User: The target is the protein with UniProt accession Q553D3.

Target sequence: NRFKSVNELYSTELSYLNSLLILRDFYFIPMEVEARVTKLFKSEEINKVFSNLKSILQISTEITHLLEERLSVSPVKIGDIFVKFAPIFKIYVEYVNNFDKVAPQLKAMTENPQSKKFFSEQRNKSRVATDINSLLIMPVQRCPRYELLLREILKHTQEDHVEFKNIKSAYESIKDINKYINDR

Starting minibinder: GAWKLVETTVDGIRVEVTYDGNRLFIVITVEGLTPEEAKEIAERLKELAEELAKKLGLEVWASVEIYNGRVRIFVMVEGDSPEKLREFAERVIEEARKLAEKLGK

Predicted structure:
Amino acid sequence: NRFKSVNELYSTELSYLNSLLILRDFYFIPMEVEARVTKLFKSEEINKVFSNLKSILQISTEITHLLEERLSVSPVKIGDIFVKFAPIFKIYVEYVNNFDKVAPQLKAMTENPQSKKFFSEQRNKSRVATDINSLLIMPVQRCPRYELLLREILKHTQEDHVEFKNIKSAYESIKDINKYINDR
Amino acid sequence: GAWKLVETTVDGIRVEVTYDGNRLFIVITVEGLTPEEAKEIAERLKELAEELAKKLGLEVWASVEIYNGRVRIFVMVEGDSPEKLREFAERVIEEARKLAEKLGK
Repeated sequence: NRFKSVNELYSTELSYLNSLLILRDFYFIPMEVEARVTKLFKSEEINKVFSNLKSILQISTEITHLLEERLSVSPVKIGDIFVKFAPIFKIYVEYVNNFDKVAPQLKAMTENPQSKKFFSEQRNKSRVATDINSLLIMPVQRCPRYELLLREILKHTQEDHVEFKNIKSAYESIKDINKYINDR
Repeated sequence: GAWKLVETTVDGIRVEVTYDGNRLFIVITVEGLTPEEAKEIAERLKELAEELAKKLGLEVWASVEIYNGRVRIFVMVEGDSPEKLREFAERVIEEARKLAEKLGK
């Protein structure tokens, strides 16, 4: 069912955006405040943990807004969004390449009991059961997930459908980006 | 730092600028346009962003979206000079305002 597969793309994007917002609001911003006020964290440590998360969050915000608008109109057309944004997804290379450094950095930071307490308190405030590591891996997983979601939409899009060319182009563009990220 | 450097609305133009290391992500939204006005603004702003980035030695990605009399231009620029990044943002925003004024805003 094409409608079901397009709605899955949207619902998982919204869930992804919400996870990025949790990272921003309960971790990144409060950690920057502590770095300035109490010196609990160094800017270098914060930047190593979060990498280019700001850019990734902005992209997801825009994709989410565009998807919401497109889902309110019939026929639903979303392939052009991914064709247009596919080139910018190359910034995920930076995040993915940095990710191996994130868990060791967080472990080193939490050797300080005050930092460990900070992370526990922020997790409680966020009402999310998973820890910060589980949130931080989500961008690593998102582009491969886009490819699978677009493949499923394409599978349910007949060749004479108005969206066929754009969905196929979107799928091929994301597949190329995933290869680019993987090769780097 | 906050996620956004500038958020402002002037005469139907909304501008959001986000700084992330050596990158700026800029979203300019113009509303209340006819289809012809939307096409003109979209083409001119995209060309401007690409030409200005080249002149300033910045890497650029720019894309435009036209929807229901609204234009959005999405621009990311990357470079090692904070001064050139700031100049880029200011010039793109200024040209967006000029184009909107020229179209009767």

Model: Every structure and effect on binding described here comes from computation, not experiment.

User: With the starting binder as the reference, is A62→V likely to harm binding?

Model: No, it is predicted to be neutral, so the reference stays. Binder position 62 lies on strand 4, where neither alanine nor valine makes a lasting contact with the target.

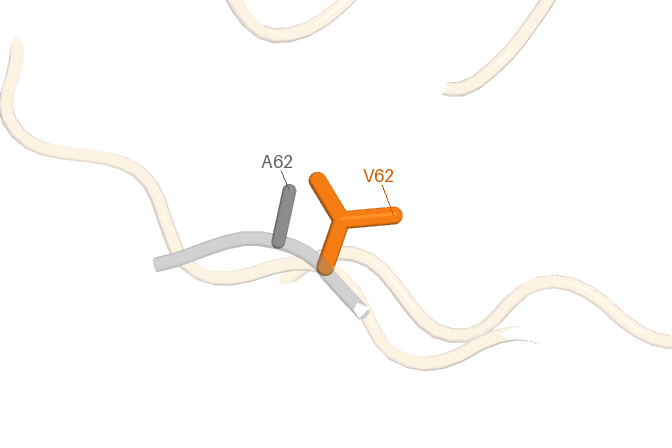
Binder mutation A62→V, with the old side chain gray and the new one orange; target residues, blue in other close-ups, are too distant to draw. Only one of the repeated predictions is pictured each time, with dashes for its possible hydrogen bonds; a bond that most other predictions lack is treated as absent in the text.

User: Is it correct to say that the A62→F variant outperforms the reference?

Model: No, predicted performance is on par, and alanine stays. The phenylalanine variant cannot be placed reliably on the target, so its contacts are unknown.

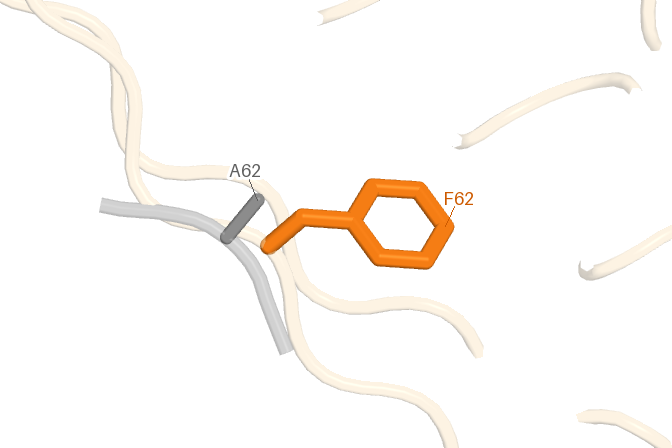
Binder mutation A62→F, with no target residue near enough to draw.

User: Classify the effect of A62→I on binding as increased, decreased or unchanged.

Model: Greatly increased, by prediction, and this variant becomes the reference. Like alanine, isoleucine has no consistent target contact. However, neighbouring binder W61 now packs against target K84 and hydrogen-bonds to its backbone, while binder E16 is no longer close to the like charge of target E62. The benefit may be indirect, though the contacts do not explain why valine and phenylalanine fail to share it.

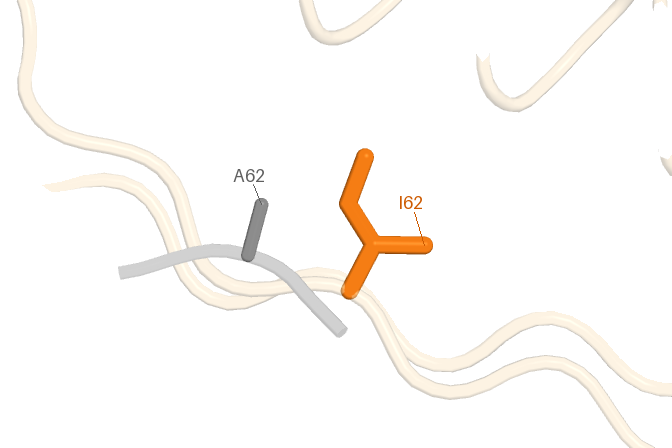
Binder mutation A62→I, with no target residue within drawing range.

User: What is your verdict on W61→G: a help, a hindrance or neither?

Model: A large hindrance to predicted binding, so tryptophan stays. On strand 4, it rests against target K84, F85 and I88, besides making that hydrogen bond. The variant has no dependable pose, but glycine probably leaves this largely nonpolar patch uncovered and may also loosen the strand.

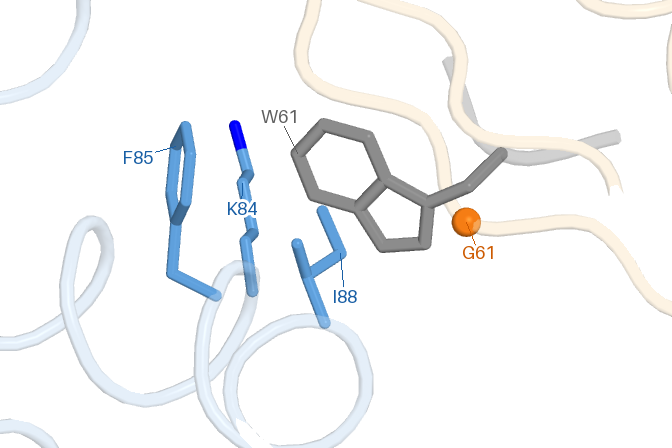
Binder mutation W61→G, with target K84, F85 and I88.

User: Does A2→T weaken the interaction?

Model: No, the modelled interaction is essentially unaffected, and the mutation is not kept. In the binder's opening loop, both alanine and threonine hydrogen-bond to target K54 through their backbone, which requires no particular side chain.

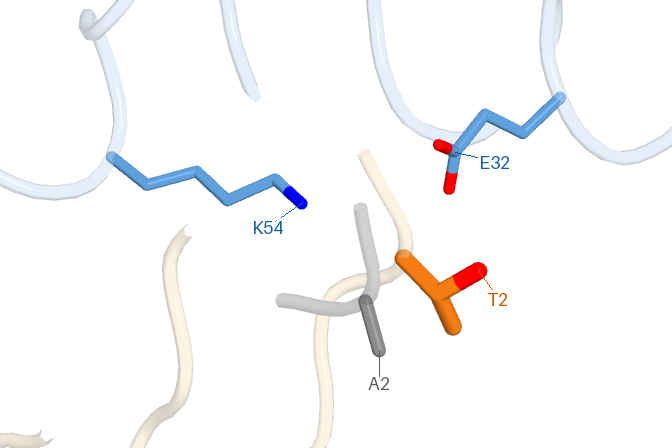
Binder mutation A2→T, with target E32 and K54.

User: How does D20→N affect recognition of the target?

Model: Predicted recognition suffers badly, so aspartate stays. Binder D20, on strand 2, lies against target K54 and hydrogen-bonds to both the backbone and side chain of target S55. Asparagine is similar in size but drops the charge and swaps an acceptor oxygen for a donor group. That could disrupt these bonds, although the variant's placement is too uncertain to tell.

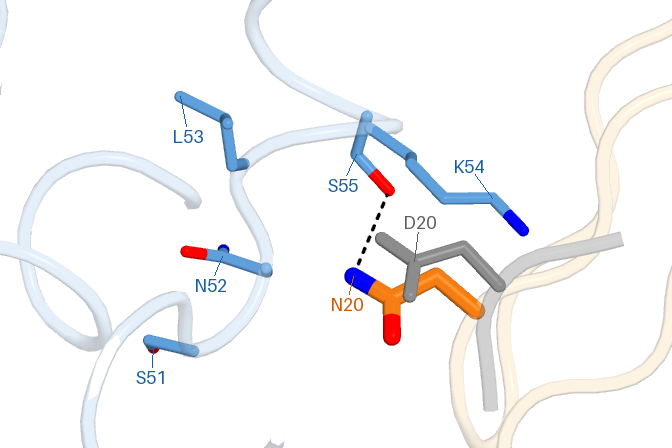
Binder mutation D20→N, with target S51, N52, L53, K54 and S55.

User: Is A2→S likely to be harmful to binding?

Model: No, it is predicted to be slightly beneficial, and it joins A62→I in the reference. Alanine bonds to target K54 through its backbone, whereas serine uses its hydroxyl. That may account for the small gain, since threonine, despite also carrying a hydroxyl, shows only the backbone bond.

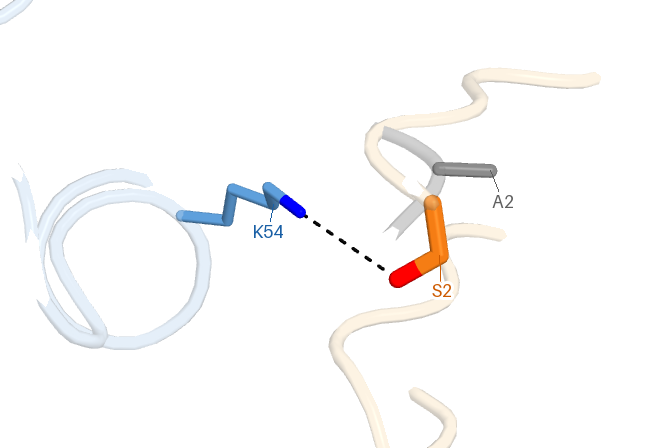
Binder mutation A2→S, with target K54.

User: Does the D20→Y + Y67→W variant outperform the reference?

Model: No, it is predicted to underperform by a wide margin, and neither mutation is kept. Tyrosine at binder position 20 touches target N52 and K54 and bonds to the backbone of target S51, but both of aspartate's bonds to target S55 disappear. On strand 4, tryptophan at 67 keeps contact with target E69 and trades a hydrogen bond to target S72 for packing against target R70 and V73. Losing aspartate is a plausible cause, given D20→N, but the two effects cannot be separated here.

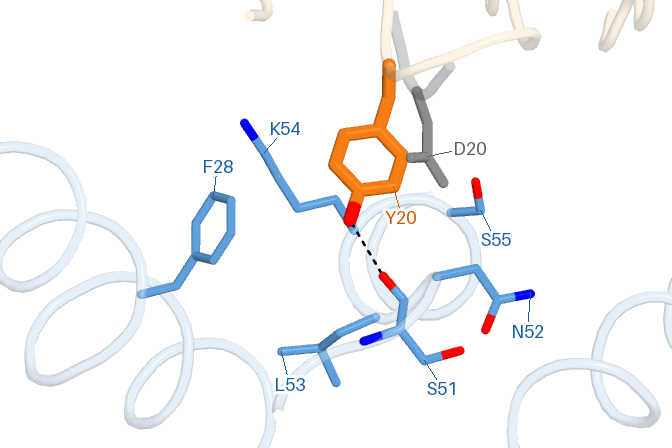
Binder mutation D20→Y, with target F28 and S51 through S55.

User: Classify binding after Y67→L + R70→M as increased, decreased or unchanged.

Model: Sharply decreased in the prediction, so the reference stands. Binder Y67 touches target E69 and hydrogen-bonds to target S72, while binder R70, on strand 5, forms a salt bridge with that same glutamate. Leucine and methionine side chains can supply neither polar interaction. That may explain the drop, but there is no trustworthy pose, and neither mutation can be blamed alone.

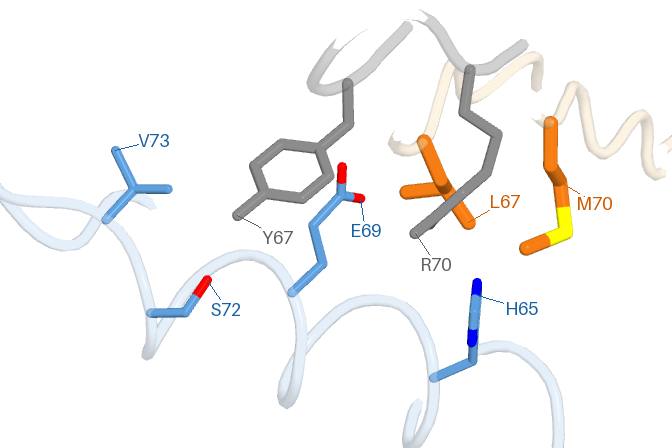
Binder mutations Y67→L + R70→M, with target H65, E69, S72 and V73.

User: Is S63→F + Y67→F a help, a hindrance or neither?

Model: A help to predicted binding, and both mutations enter the reference. Binder S63, on strand 4, only grazes target K84 and F85, whereas phenylalanine settles among target L66, I81, K84 and F85. Binder F67 gives up the hydrogen bond to target S72 but keeps contact with target E69 and adds V73. Filling the mostly hydrophobic site opposite position 63 is a reasonable explanation, though the credit belongs to the pair.

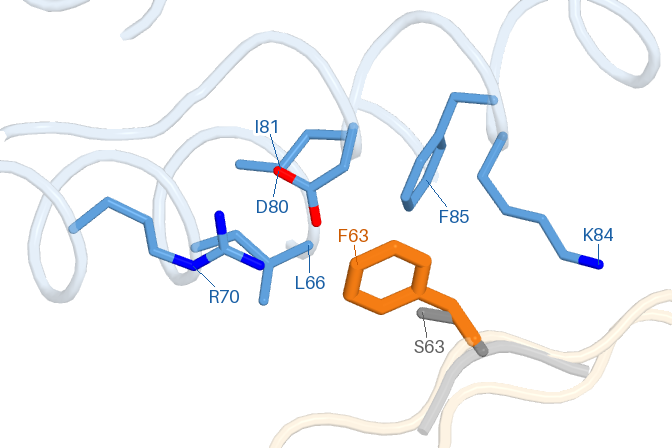
Binder mutation S63→F, with target L66, R70, D80, I81, K84 and F85.

User: Does M76→Y weaken the interaction?

Model: Yes, it greatly weakens the computed interaction, so methionine stays. From strand 5, methionine leans on target I88. Tyrosine also reaches target K90 and I91, yet binder D20 loses its contact with target K54 and both bonds to S55. The bulkier, stiffer side chain may shift the binder, gaining local packing at the expense of a polar anchor elsewhere.

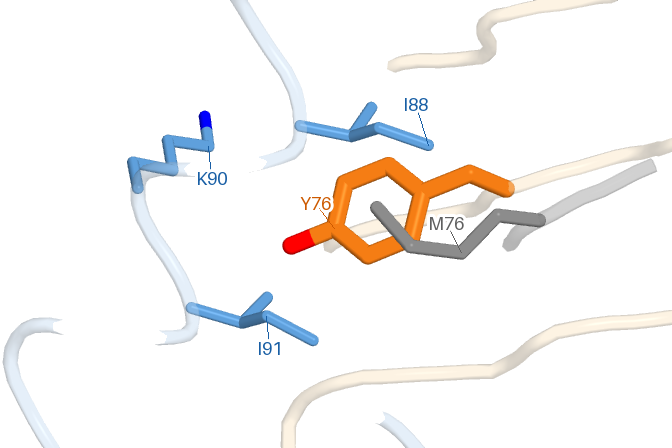
Binder mutation M76→Y, with target I88, K90 and I91.

User: What does Y19→W + D20→N do to recognition?

Model: Recognition is predicted to suffer severely, and the pair is dropped. On strand 2, binder Y19 only brushes target K54, while D20 holds target S55. The variant sits differently on the target, with neither new residue in sustained contact. D20→N alone is very damaging in an earlier reference, so it may be enough to explain this result.

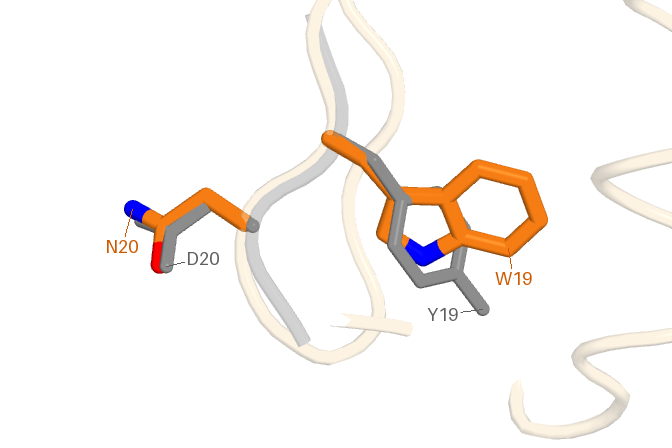
Binder mutations Y19→W + D20→N, with the old binder overlaid on the new pose and no target residue close enough to draw.

User: Is W3→F likely to harm binding?

Model: No, it is expected to be neutral, and the reference keeps tryptophan. In the opening loop, binder W3 nestles against target R24, F28, K54 and L57. Phenylalanine retains these contacts and adds target I29, suggesting that a smaller aromatic ring covers this patch about as well.

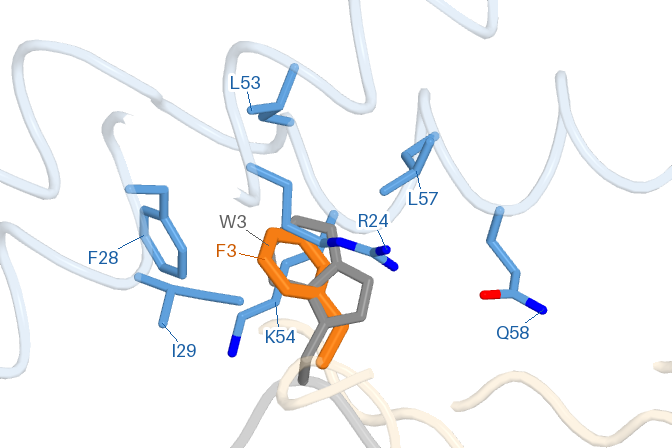
Binder mutation W3→F, with target R24, F28, I29, L53, K54, L57 and Q58.

User: Is it correct to say that R23→Q outperforms the reference?

Model: No, its predicted binding is far poorer, so arginine stays. Binder R23, on strand 3, hydrogen-bonds to target S55 and lies against target I91. Glutamine is shorter and uncharged and may be unable to do both, though no reliable pose is available to support this.

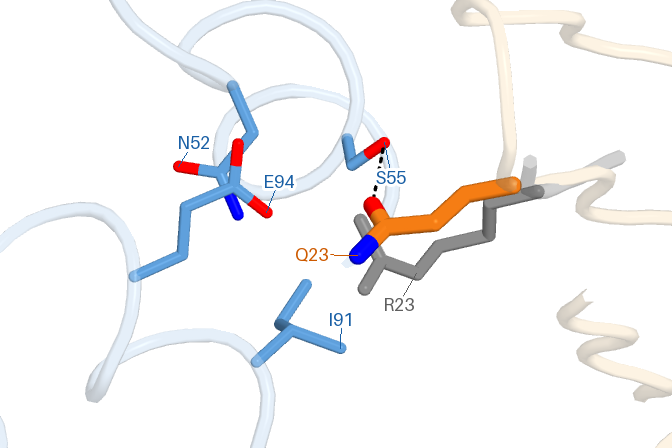
Binder mutation R23→Q, with target N52, S55, I91 and E94.

User: Which variant is best overall?

Model: The one carrying A2→S + A62→I + S63→F + Y67→F. It is predicted to bind far better than the start, and its interface is modelled with confidence.

Final sequence: GSWKLVETTVDGIRVEVTYDGNRLFIVITVEGLTPEEAKEIAERLKELAEELAKKLGLEVWIFVEIFNGRVRIFVMVEGDSPEKLREFAERVIEEARKLAEKLGK

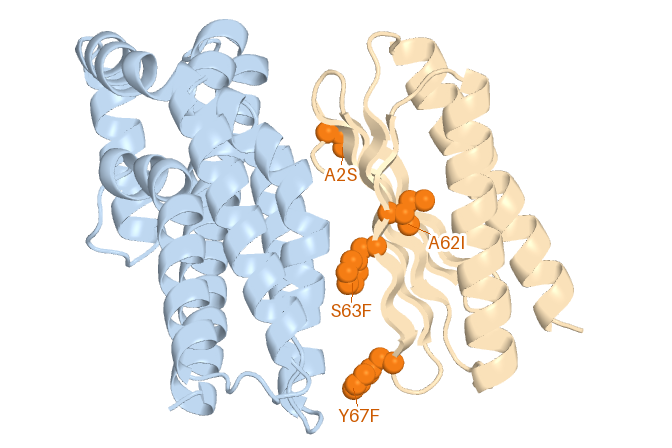
The whole final complex, with the target pale blue, the binder pale orange and side chains that differ from the start as orange spheres.

User: What does this target want from a binder?

Model: The predictions favor a sheet that lays hydrophobic side chains across the target's helices, with binder W61, F63 and F74 around target F85, and F25 against target I59. Phenylalanines at binder positions 63 and 67 help as a pair. Isoleucine is preferred at binder position 62, although its only target contact in the final model is a backbone hydrogen bond to K84. In the opening loop, position 3 accepts tryptophan or phenylalanine, and serine has a slight edge at position 2.

They also favor polar anchors, especially binder D20 and R23 at target S55. Complementary charges accompany these, with binder R70 and R72 meeting target E69 and E62, and binder E59 and E78 meeting target K90, though no variant isolates those salt bridges.

The predictions argue against replacing binder D20 or R23 even with similar polar residues, removing the W61 side chain, combining leucine at 67 with methionine at 70, or enlarging M76 to tyrosine.